# Fitting a nanobody to the strands of SecB

How does a binder grip a surface that mixes exposed backbone, greasy side chains and charged groups? This site on SecB, a preprotein translocase subunit from Bacteroidota, presents all three across strands, loops and a helix. Covering nonpolar surface usually pays, but polar groups stripped of water need new partners.

Our binder is a 112-residue nanobody with three binding loops, CDR1 to CDR3. All structures and outcomes here are model predictions, untested by experiment.

Target sequence: MEQTQVNIAVKKIKDIEFFINEEFELANPPIANIGFELTTNINLNDKSVEMLLTTTFVDPTNGNVLMKIKTSNVFLFLELANFHKPDRNEFDIPDNVLVTFLSLSISHSRALLAKNALGTKFADLYIPIVNPSEILKQLFSKQ

Starting binder: EVQLVESGGGLVQAGGSLRLSCVASGITSRTLLRAWYRQPPGNERDWVATIGVLNPSYADSVKGRFTVSRDNAKNTLYLQMNSLEPEDTATYYCWDASSDIWGQGTLVTVSS

Structure prediction before any mutation:
């Protein structure tokens, strides 16, 4: 079996926005509806892919936004130029690489959220375990 | 800039059905969180439904009658409203939670 070698690394992890609405109460055990928003930024010169991931927690009984965190996760992808489609000015990054970046971005967001929420009434509200392949499919649906 | 445009409102008799649409344009990101709100005449805006990563959630007053759905390829959010009651009369708004942007609304009037 032939495998294509991919060389990736984590370059930067940063929480860039955190919002919490402490005036709202949380059920016990905590229950929230979760939303993701993803922006990808690709820099061919730096061989980098940035995932800007926003995670929003919504009370499923009244629709109130409880918490929101935006994280920047920058990955190095040494073979990035091999996937550049200059005719379309697009990058055709393999799904397994994108799933890896998304999975790491979700995990980093979970940890940064937990740290930011420490000492608040929402400290026990976590980003749930999700299937990153299914999230990628939903986020990248073709028009 | 993100813009949201609702459509599908109108006059309907009690017991009837309508489907609302909300088309998003100017999207620079990919989102899995949208919501419907409504504002009855002379009243404050009330939450109706939210669709995110997991199962959708609904206000108690609409559970079982309303279904929220989305078509990510068309950047379109839907609200299927069945068994309409006069109390459902309102201007219906879609909301993008990530950008905190609202549409201009579509009026639904349910007659007795």
């Amino acid at each position: 079996m032939e495998q294509t070698q991919v060389n990736i690394a984590v370059k930067k992890i940063k929480d860039i926005e955190f919002f919490i609405n402490e005036e709202f109460e949380l059920a016990n055990p905590p229950i929230a509806n979760i939303g993701f928003e993803l922006t990808t930024n690709i820099n061919l010169n730096d061989k980098s892919v940035e995932m800007l991931l926003t995670t929003t927690f919504v009370d499923p009984t009244n629709g109130n936004v409880l918490m929101k965190i935006k994280t920047s996760n920058v990955f190095l992808f040494l073979e990035l130029a091999n996937f550049h489609k200059p005719d379309r000015n697009e990058f055709d990054i393999p799904d397994n690489v994108l799933v890896t970046f998304l999975s790491l971005s979700i995990s980093h967001s979970r940890a940064l959220l937990a740290k930011n929420a420490l000492g608040t009434k929402f400290a026990d509200l976590y980003i749930p375990i999700v299937n990153p392949s299914e999230i990628l499919k939903q986020l990248f649906s073709k028009q | 800039e993100v813009q949201l445009v609702e459509s599908g409102g109108g006059l309907v008799q009690a017991g009837g059905s309508l489907r609302l649409s909300c088309v998003a344009s100017g999207i620079t990101s990919r989102t899995l969180l949208r919501a419907w709100y409504r504002q009855p005449p002379g009243n404050e805006r009330d939450w109706v439904a939210t669709i995110g990563v997991l199962n959708p959630s609904y206000a108690d007053s609409v559970k079982g009658r309303f279904t929220v759905s989305r078509d990510n390829a068309k950047n379109t959010l839907y609200l299927q409203m069945n068994s309409l009651e006069p109390e459902d009369t309102a201007t219906y708004y879609c909301w993008d939670a990530s950008s905190d942007i609202w549409g201009q609304g579509t009026l639904v009037t349910v007659s007795s």

Numbering runs sequentially along each chain, without an antibody scheme. Every substitution is in the binder, and each step is compared with the current lead, initially the starting design.

## The loops facing the target's strands

Step 1 changes threonine 31 to serine in CDR1, where the threonine rests against target Glu37. Is binding predicted to be tighter or looser?

Result: Looser, in the model. Serine still touches Glu37, so the contacts offer little explanation, though the missing methyl group may matter.

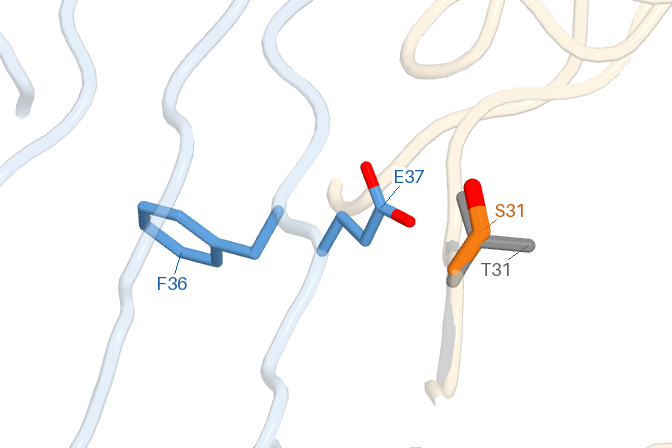
Threonine 31 to serine near target Phe36 and Glu37, with the old side chain gray, the new one orange and target residues blue. Dashes in these pictures mark polar contacts in a single prediction; the text goes by what most predictions agree on, which may be fewer bonds.

Step 2 changes alanine 97 to proline in CDR3. The alanine's backbone hydrogen-bonds to target Lys68. Does this reduce predicted affinity?

Result: No, it stays about the same, and the lead stands. Proline only grazes target Thr56, Val58, Val65 and Lys68. The Lys68 bond disappears while binder Ser98 gains one to target Thr56, so gains and losses may cancel.

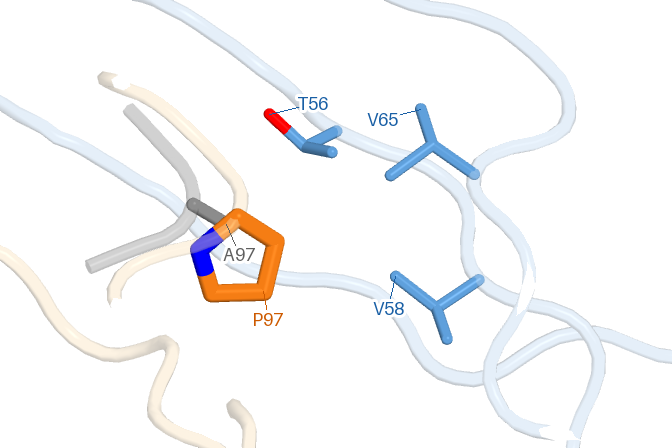
Alanine 97 to proline near target Thr56, Val58 and Val65.

Step 3 changes leucine 54 to phenylalanine in CDR2, where leucine scarcely reaches target Ile34. How is the computed favourability of binding affected?

Result: It goes up, and this becomes the current lead. The ring lies against target Ile34, Pro128 and Val130. It probably buries a nonpolar patch that leucine left largely uncovered.

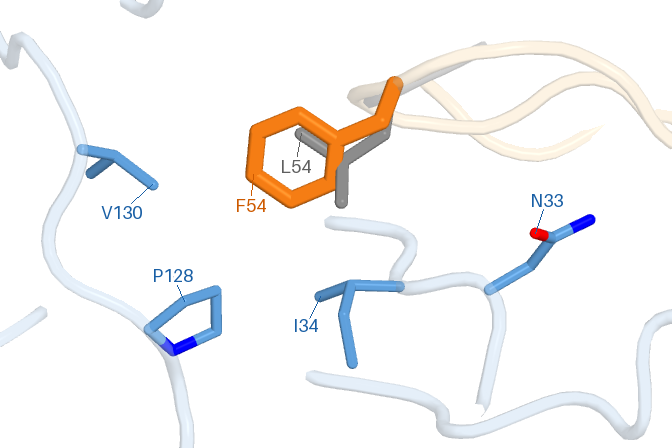
Leucine 54 to phenylalanine near target Asn33, Ile34, Pro128 and Val130.

Step 4 tries alanine 97 to proline again, now with binder Phe54 present. The alanine's contact is still its backbone bond to target Lys68. Does the model expect tighter or looser binding?

Result: Tighter, so proline joins the lead. This time it keeps the Lys68 bond and also sits against target Val58. Proline restricts backbone motion, which may help only when the loop is suitably seated. The contacts do not show how Phe54 would bring that about.

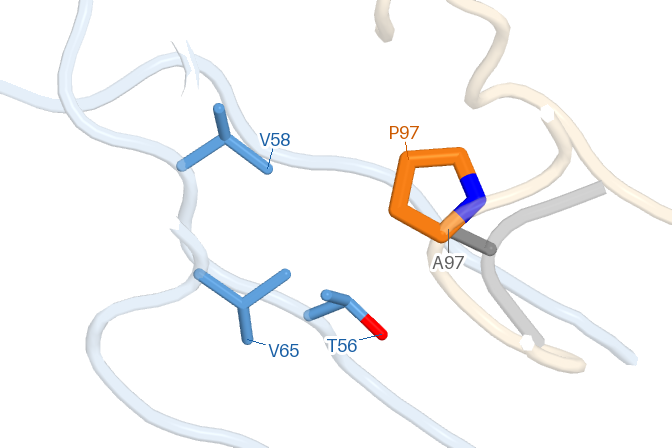
Alanine 97 to proline near target Thr56, Val58 and Val65.

## CDR3 and CDR1 around target Glu37

Step 5 changes serine 98 to asparagine in CDR3. Serine touches target Glu37, hydrogen-bonds to target Thr56 and bonds through its backbone to target Lys68. Does modelled affinity fall?

Result: No, it holds about level. Asparagine reproduces these interactions, and its amide apparently adds nothing over a hydroxyl. Serine stays.

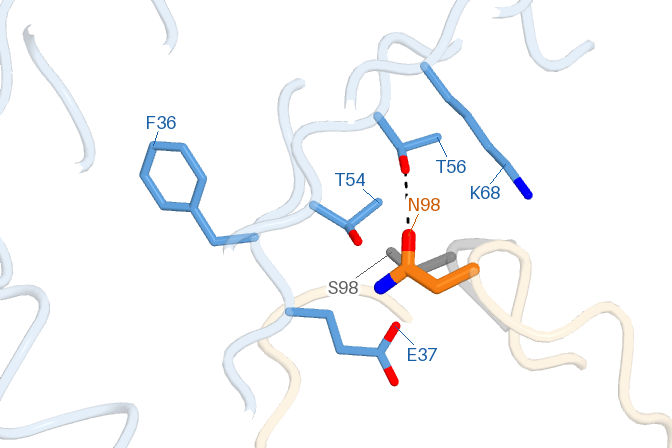
Serine 98 to asparagine near target Glu37, Thr54, Thr56 and Lys68.

Step 6 changes serine 98 to threonine, at the same spot among target Glu37, Thr56 and Lys68. What happens to the predicted favourability of binding?

Result: It is essentially unaffected. Threonine preserves serine's contacts and also reaches target Thr54, but that addition seems too small to displace the lead.

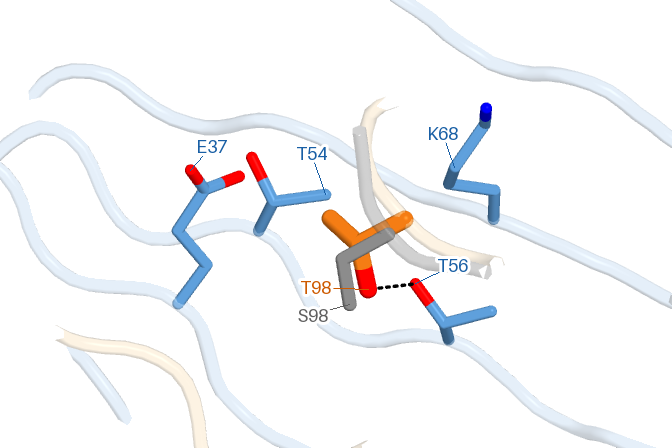
Serine 98 to threonine near target Glu37, Thr54, Thr56 and Lys68.

Step 7 combines arginine 30 to tryptophan with leucine 33 to asparagine, both in CDR1. The arginine pairs backbone to backbone with target Leu38, and the leucine covers target Gly35, Thr56 and Val58. Is the pair predicted to bind more tightly or more loosely?

Result: Far more loosely, and it is dropped. The model cannot place this binder reliably, so there are no new contacts to read. Tryptophan might crowd the backbone pairing, or asparagine might put a polar group where a greasy one is needed. This step cannot separate the two.

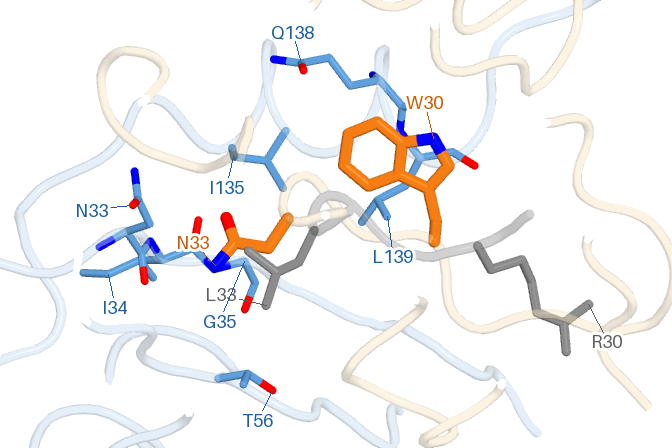
Arginine 30 to tryptophan and leucine 33 to asparagine, laid onto the earlier design's pose, near target Gly35, Thr56, Gln138 and Leu139.

Step 8 changes serine 99 to arginine in CDR3, where serine hydrogen-bonds to target Glu37. Does this lower the expected affinity?

Result: No, it remains much the same, and serine is kept. Arginine forms a salt bridge with Glu37, while binder Pro97 loses touch with target Val58. A salt bridge must repay the cost of pulling both charges from water, and may simply break even here.

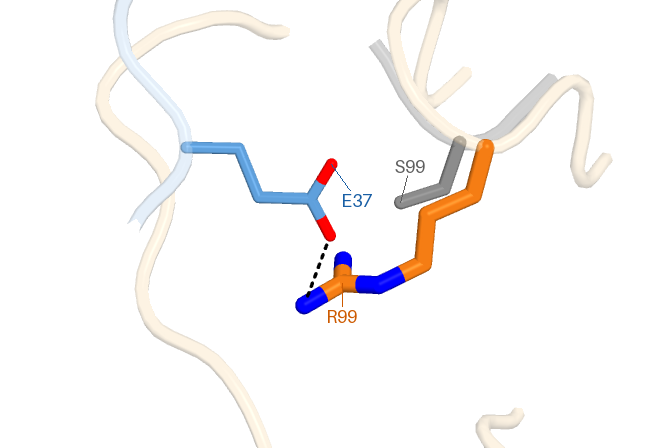
Serine 99 to arginine beside target Glu37.

Step 9 combines threonine 31 to serine in CDR1 with proline 56 to threonine in CDR2. Binder Thr31 now hydrogen-bonds to the backbone of target Phe36 and touches Glu37, while the proline merely brushes target Asn33. How does computed binding favourability respond?

Result: It rises, and both substitutions enter the lead. Ser31 hydrogen-bonds to Glu37, and the new threonine still hardly meets Asn33. Nearby, binder Leu33 gains contact with Asn33, and binder Asn55 bonds to it by side chain instead of backbone. Removing proline may let CDR2 resettle. Since serine alone fared worse on the starting design, the gain could come from its partner, the changed background or the combination.

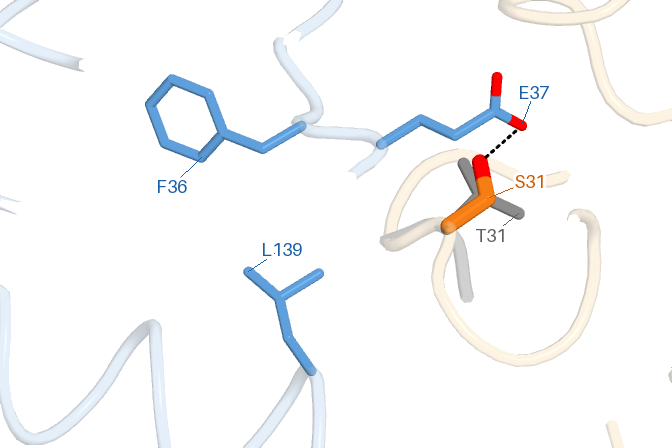
Threonine 31 to serine near target Phe36, Glu37 and Leu139.

## CDR2 and CDR1 along target Asn33 to Thr40

Step 10 changes glycine 52 to isoleucine in CDR2. The glycine makes only glancing contact with target Ile34. Should we expect tighter or looser binding?

Result: Much looser, by prediction, so glycine stays. Isoleucine presses against target Asn33, while binder Leu33 loses that residue and framework Trp47 loses target Pro60. A branched side chain probably lacks room here, or strains a backbone shape that glycine permits.

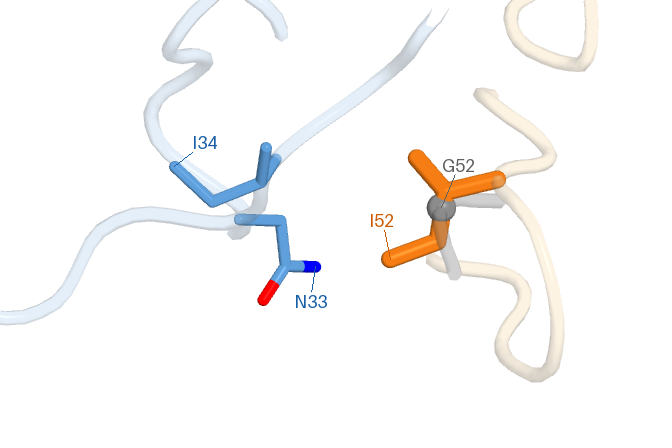
Glycine 52 to isoleucine near target Asn33 and Ile34.

Step 11 changes arginine 30 to asparagine in CDR1. Besides pairing with the backbone of target Leu38, the arginine now leans on target Phe140. Is predicted affinity reduced?

Result: No, it is about equal, leaving the lead unchanged. Asparagine gives up Phe140 but retains the backbone bond, suggesting that arginine's length and charge are dispensable.

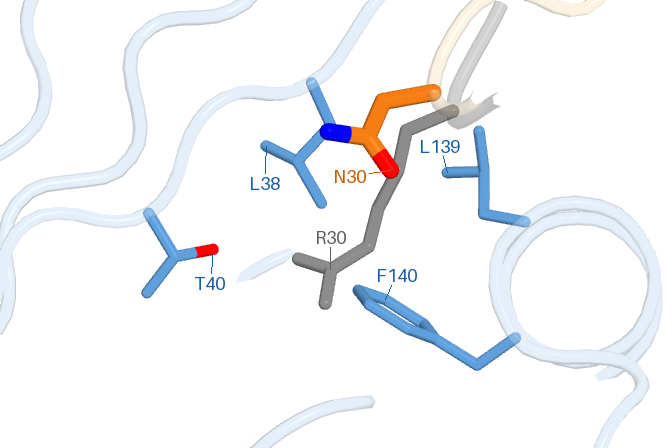
Arginine 30 to asparagine near target Leu38, Thr40, Leu139 and Phe140.

Step 12 pairs threonine 28 to asparagine in CDR1 with asparagine 55 to aspartate in CDR2. The threonine has no lasting target contact, and binder Asn55 hydrogen-bonds to target Asn33. How is modelled binding favourability affected?

Result: It hardly moves, and neither is adopted. Asn28 only skims target Leu38 and Thr39. Aspartate, similar in shape to asparagine, keeps the Asn33 bond, which may explain the tolerance.

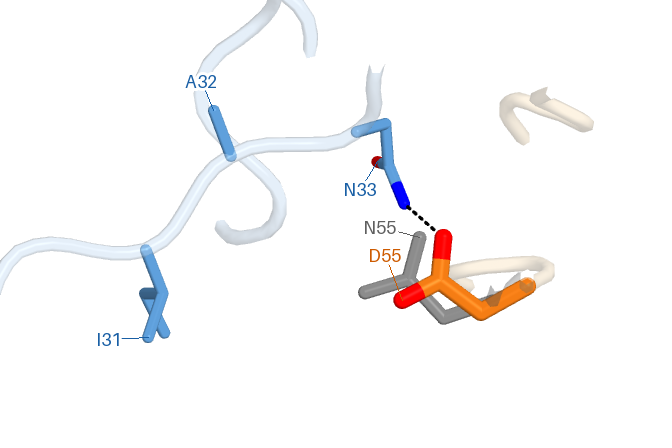
Asparagine 55 to aspartate near target Ile31, Ala32 and Asn33.

Step 13 pairs threonine 28 to asparagine with serine 29 to threonine. In the lead, the threonine has no regular partner and the serine barely reaches target Leu139. Is the predicted grip tighter or looser?

Result: Neither; modelled binding is similar, so the lead stands. Asn28 now hydrogen-bonds to the backbone of target Thr40 and to Asn41, while Thr29 touches target Glu37 and bonds to Thr39. These bonds may only replace bonds to water, and binder Ile27, Arg30 and Leu33 lose some packing.

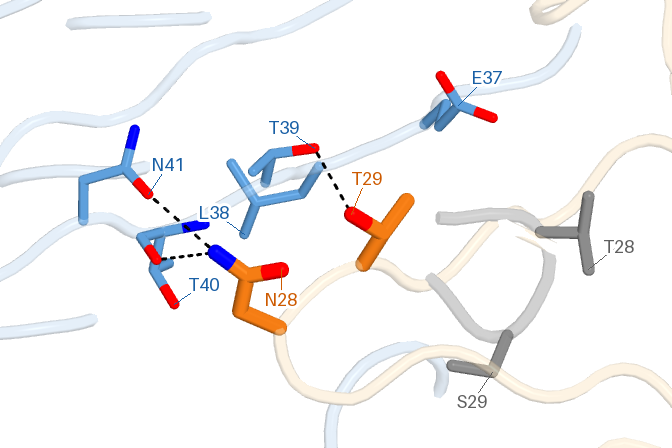
Threonine 28 to asparagine and serine 29 to threonine, with the old binder laid onto the new pose, near target Glu37, Thr39, Thr40 and Asn41.

## The strand face around target Glu37 and Thr56

Step 14 changes the binder's threonine 56 to valine and serine 98 to leucine. The threonine grazes target Asn33; the serine contacts target Glu37, Thr56 and Lys68. Does the pair weaken predicted affinity?

Result: Yes, greatly, and it is discarded. Valine remains barely in contact. Leucine lies against target Glu37, Thr54 and Thr56, keeping the Lys68 backbone bond but losing the hydrogen bond to Thr56. Covering polar groups with a bulky, greasy side chain could be costly, although valine might also disturb CDR2. Neither is tested alone.

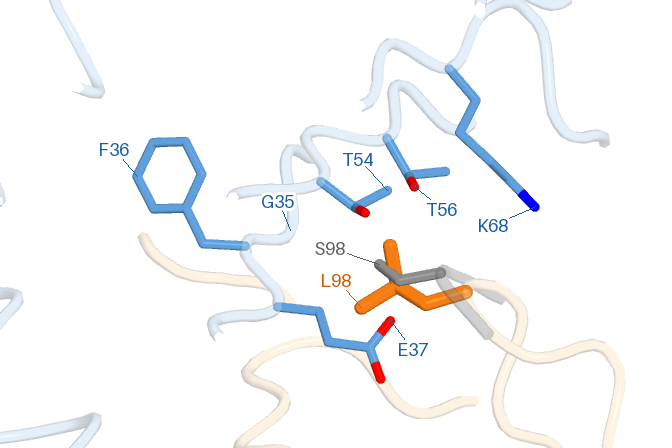
Serine 98 to leucine near target Glu37, Thr54, Thr56 and Lys68.

Step 15 changes isoleucine 27 to lysine in CDR1, where isoleucine rests on target Glu37. What becomes of the computed favourability of binding?

Result: It is about unchanged, and isoleucine stays. Lysine touches Glu37 without forming a salt bridge and comes close to target Lys70. Repulsion between the lysines may offset any attraction to the glutamate.

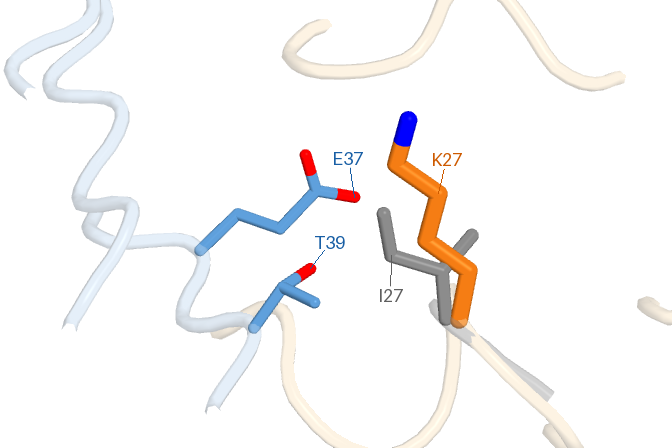
Isoleucine 27 to lysine near target Glu37 and Thr39.

Step 16 changes leucine 33 to methionine in CDR1. Leucine now spans target Asn33, Gly35, Thr56 and Val58. Does the model favour this variant or the current lead?

Result: Neither; predicted binding is comparable, and leucine remains. Methionine covers the same surface plus target Ile34, while binder Pro97 loses Val58. A flexible nonpolar chain of similar size appears to do the same job.

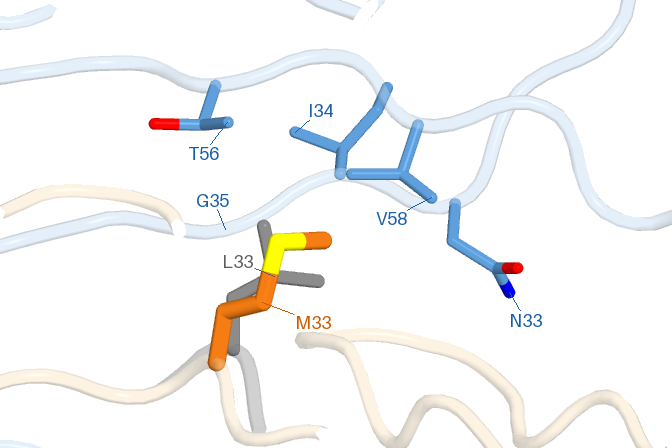
Leucine 33 to methionine near target Asn33, Ile34, Gly35, Thr56 and Val58.

Step 17 changes serine 98 to glycine, removing the side chain that meets target Glu37 and Thr56. Does expected affinity drop?

Result: No, it stays roughly level, and the lead is retained. Only the backbone bond to target Lys68 survives. The Thr56 hydrogen bond therefore seems optional, so its loss alone is unlikely to explain step 14.

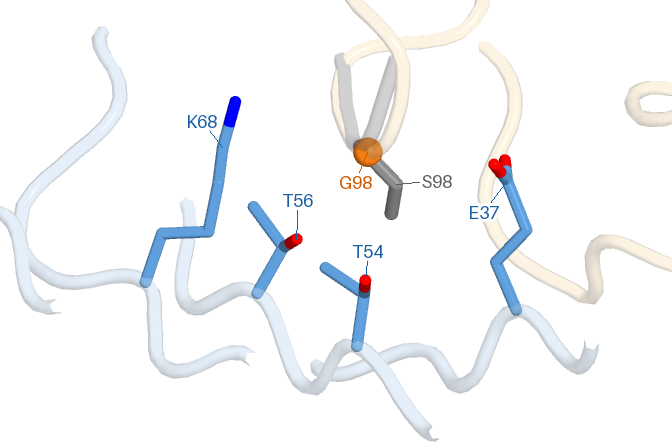
Serine 98 to glycine near target Glu37, Thr54, Thr56 and Lys68.

## The whole interface

The best design is the lead from step 9, carrying leucine 54 to phenylalanine, alanine 97 to proline, threonine 31 to serine and proline 56 to threonine. It is predicted to bind far better than the starting design, with a confidently modelled interface.

Final binder: EVQLVESGGGLVQAGGSLRLSCVASGITSRSLLRAWYRQPPGNERDWVATIGVFNTSYADSVKGRFTVSRDNAKNTLYLQMNSLEPEDTATYYCWDPSSDIWGQGTLVTVSS

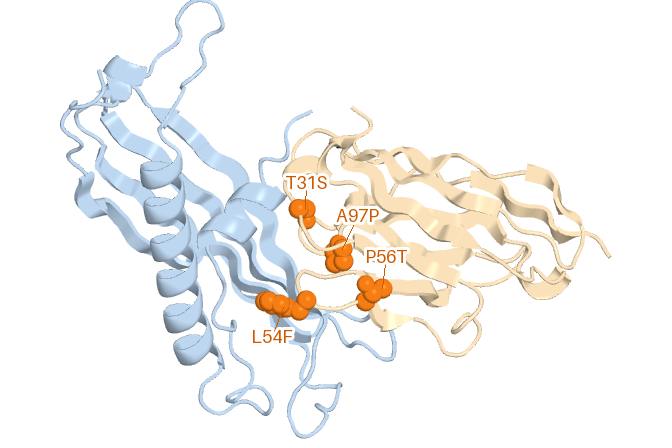
The whole final complex, with the target pale blue, the binder pale orange and side chains that differ from the start as orange spheres.

What does this target want? The predictions favor backbone pairing along its strand, with binder Val53, Leu32 and Arg30 bonded to target Ile34, Phe36 and Leu38. Around that pairing, they favor nonpolar coverage: an aromatic ring at binder position 54 over target Pro128 and Val130, leucine or methionine at 33 over target Gly35, Thr56 and Val58, and, with Phe54 present, proline at 97 against Val58. Binder Trp47 on the target's Pro60 to Gly63 loop and Trp95 on target Val65 also contribute contacts, though neither is varied.

Binder Ser31 and Thr56 are supported only as a pair. Position 98 accepts small or polar residues, and position 55 keeps its bond to target Asn33 as asparagine or aspartate. Positive charges near target Glu37 and extra hydrogen bonds from binder positions 28 and 29 bring no predicted gain.

The predictions argue for keeping glycine at binder position 52, where isoleucine fares badly, and for avoiding two combinations: Trp30 with Asn33, and Val56 with Leu98.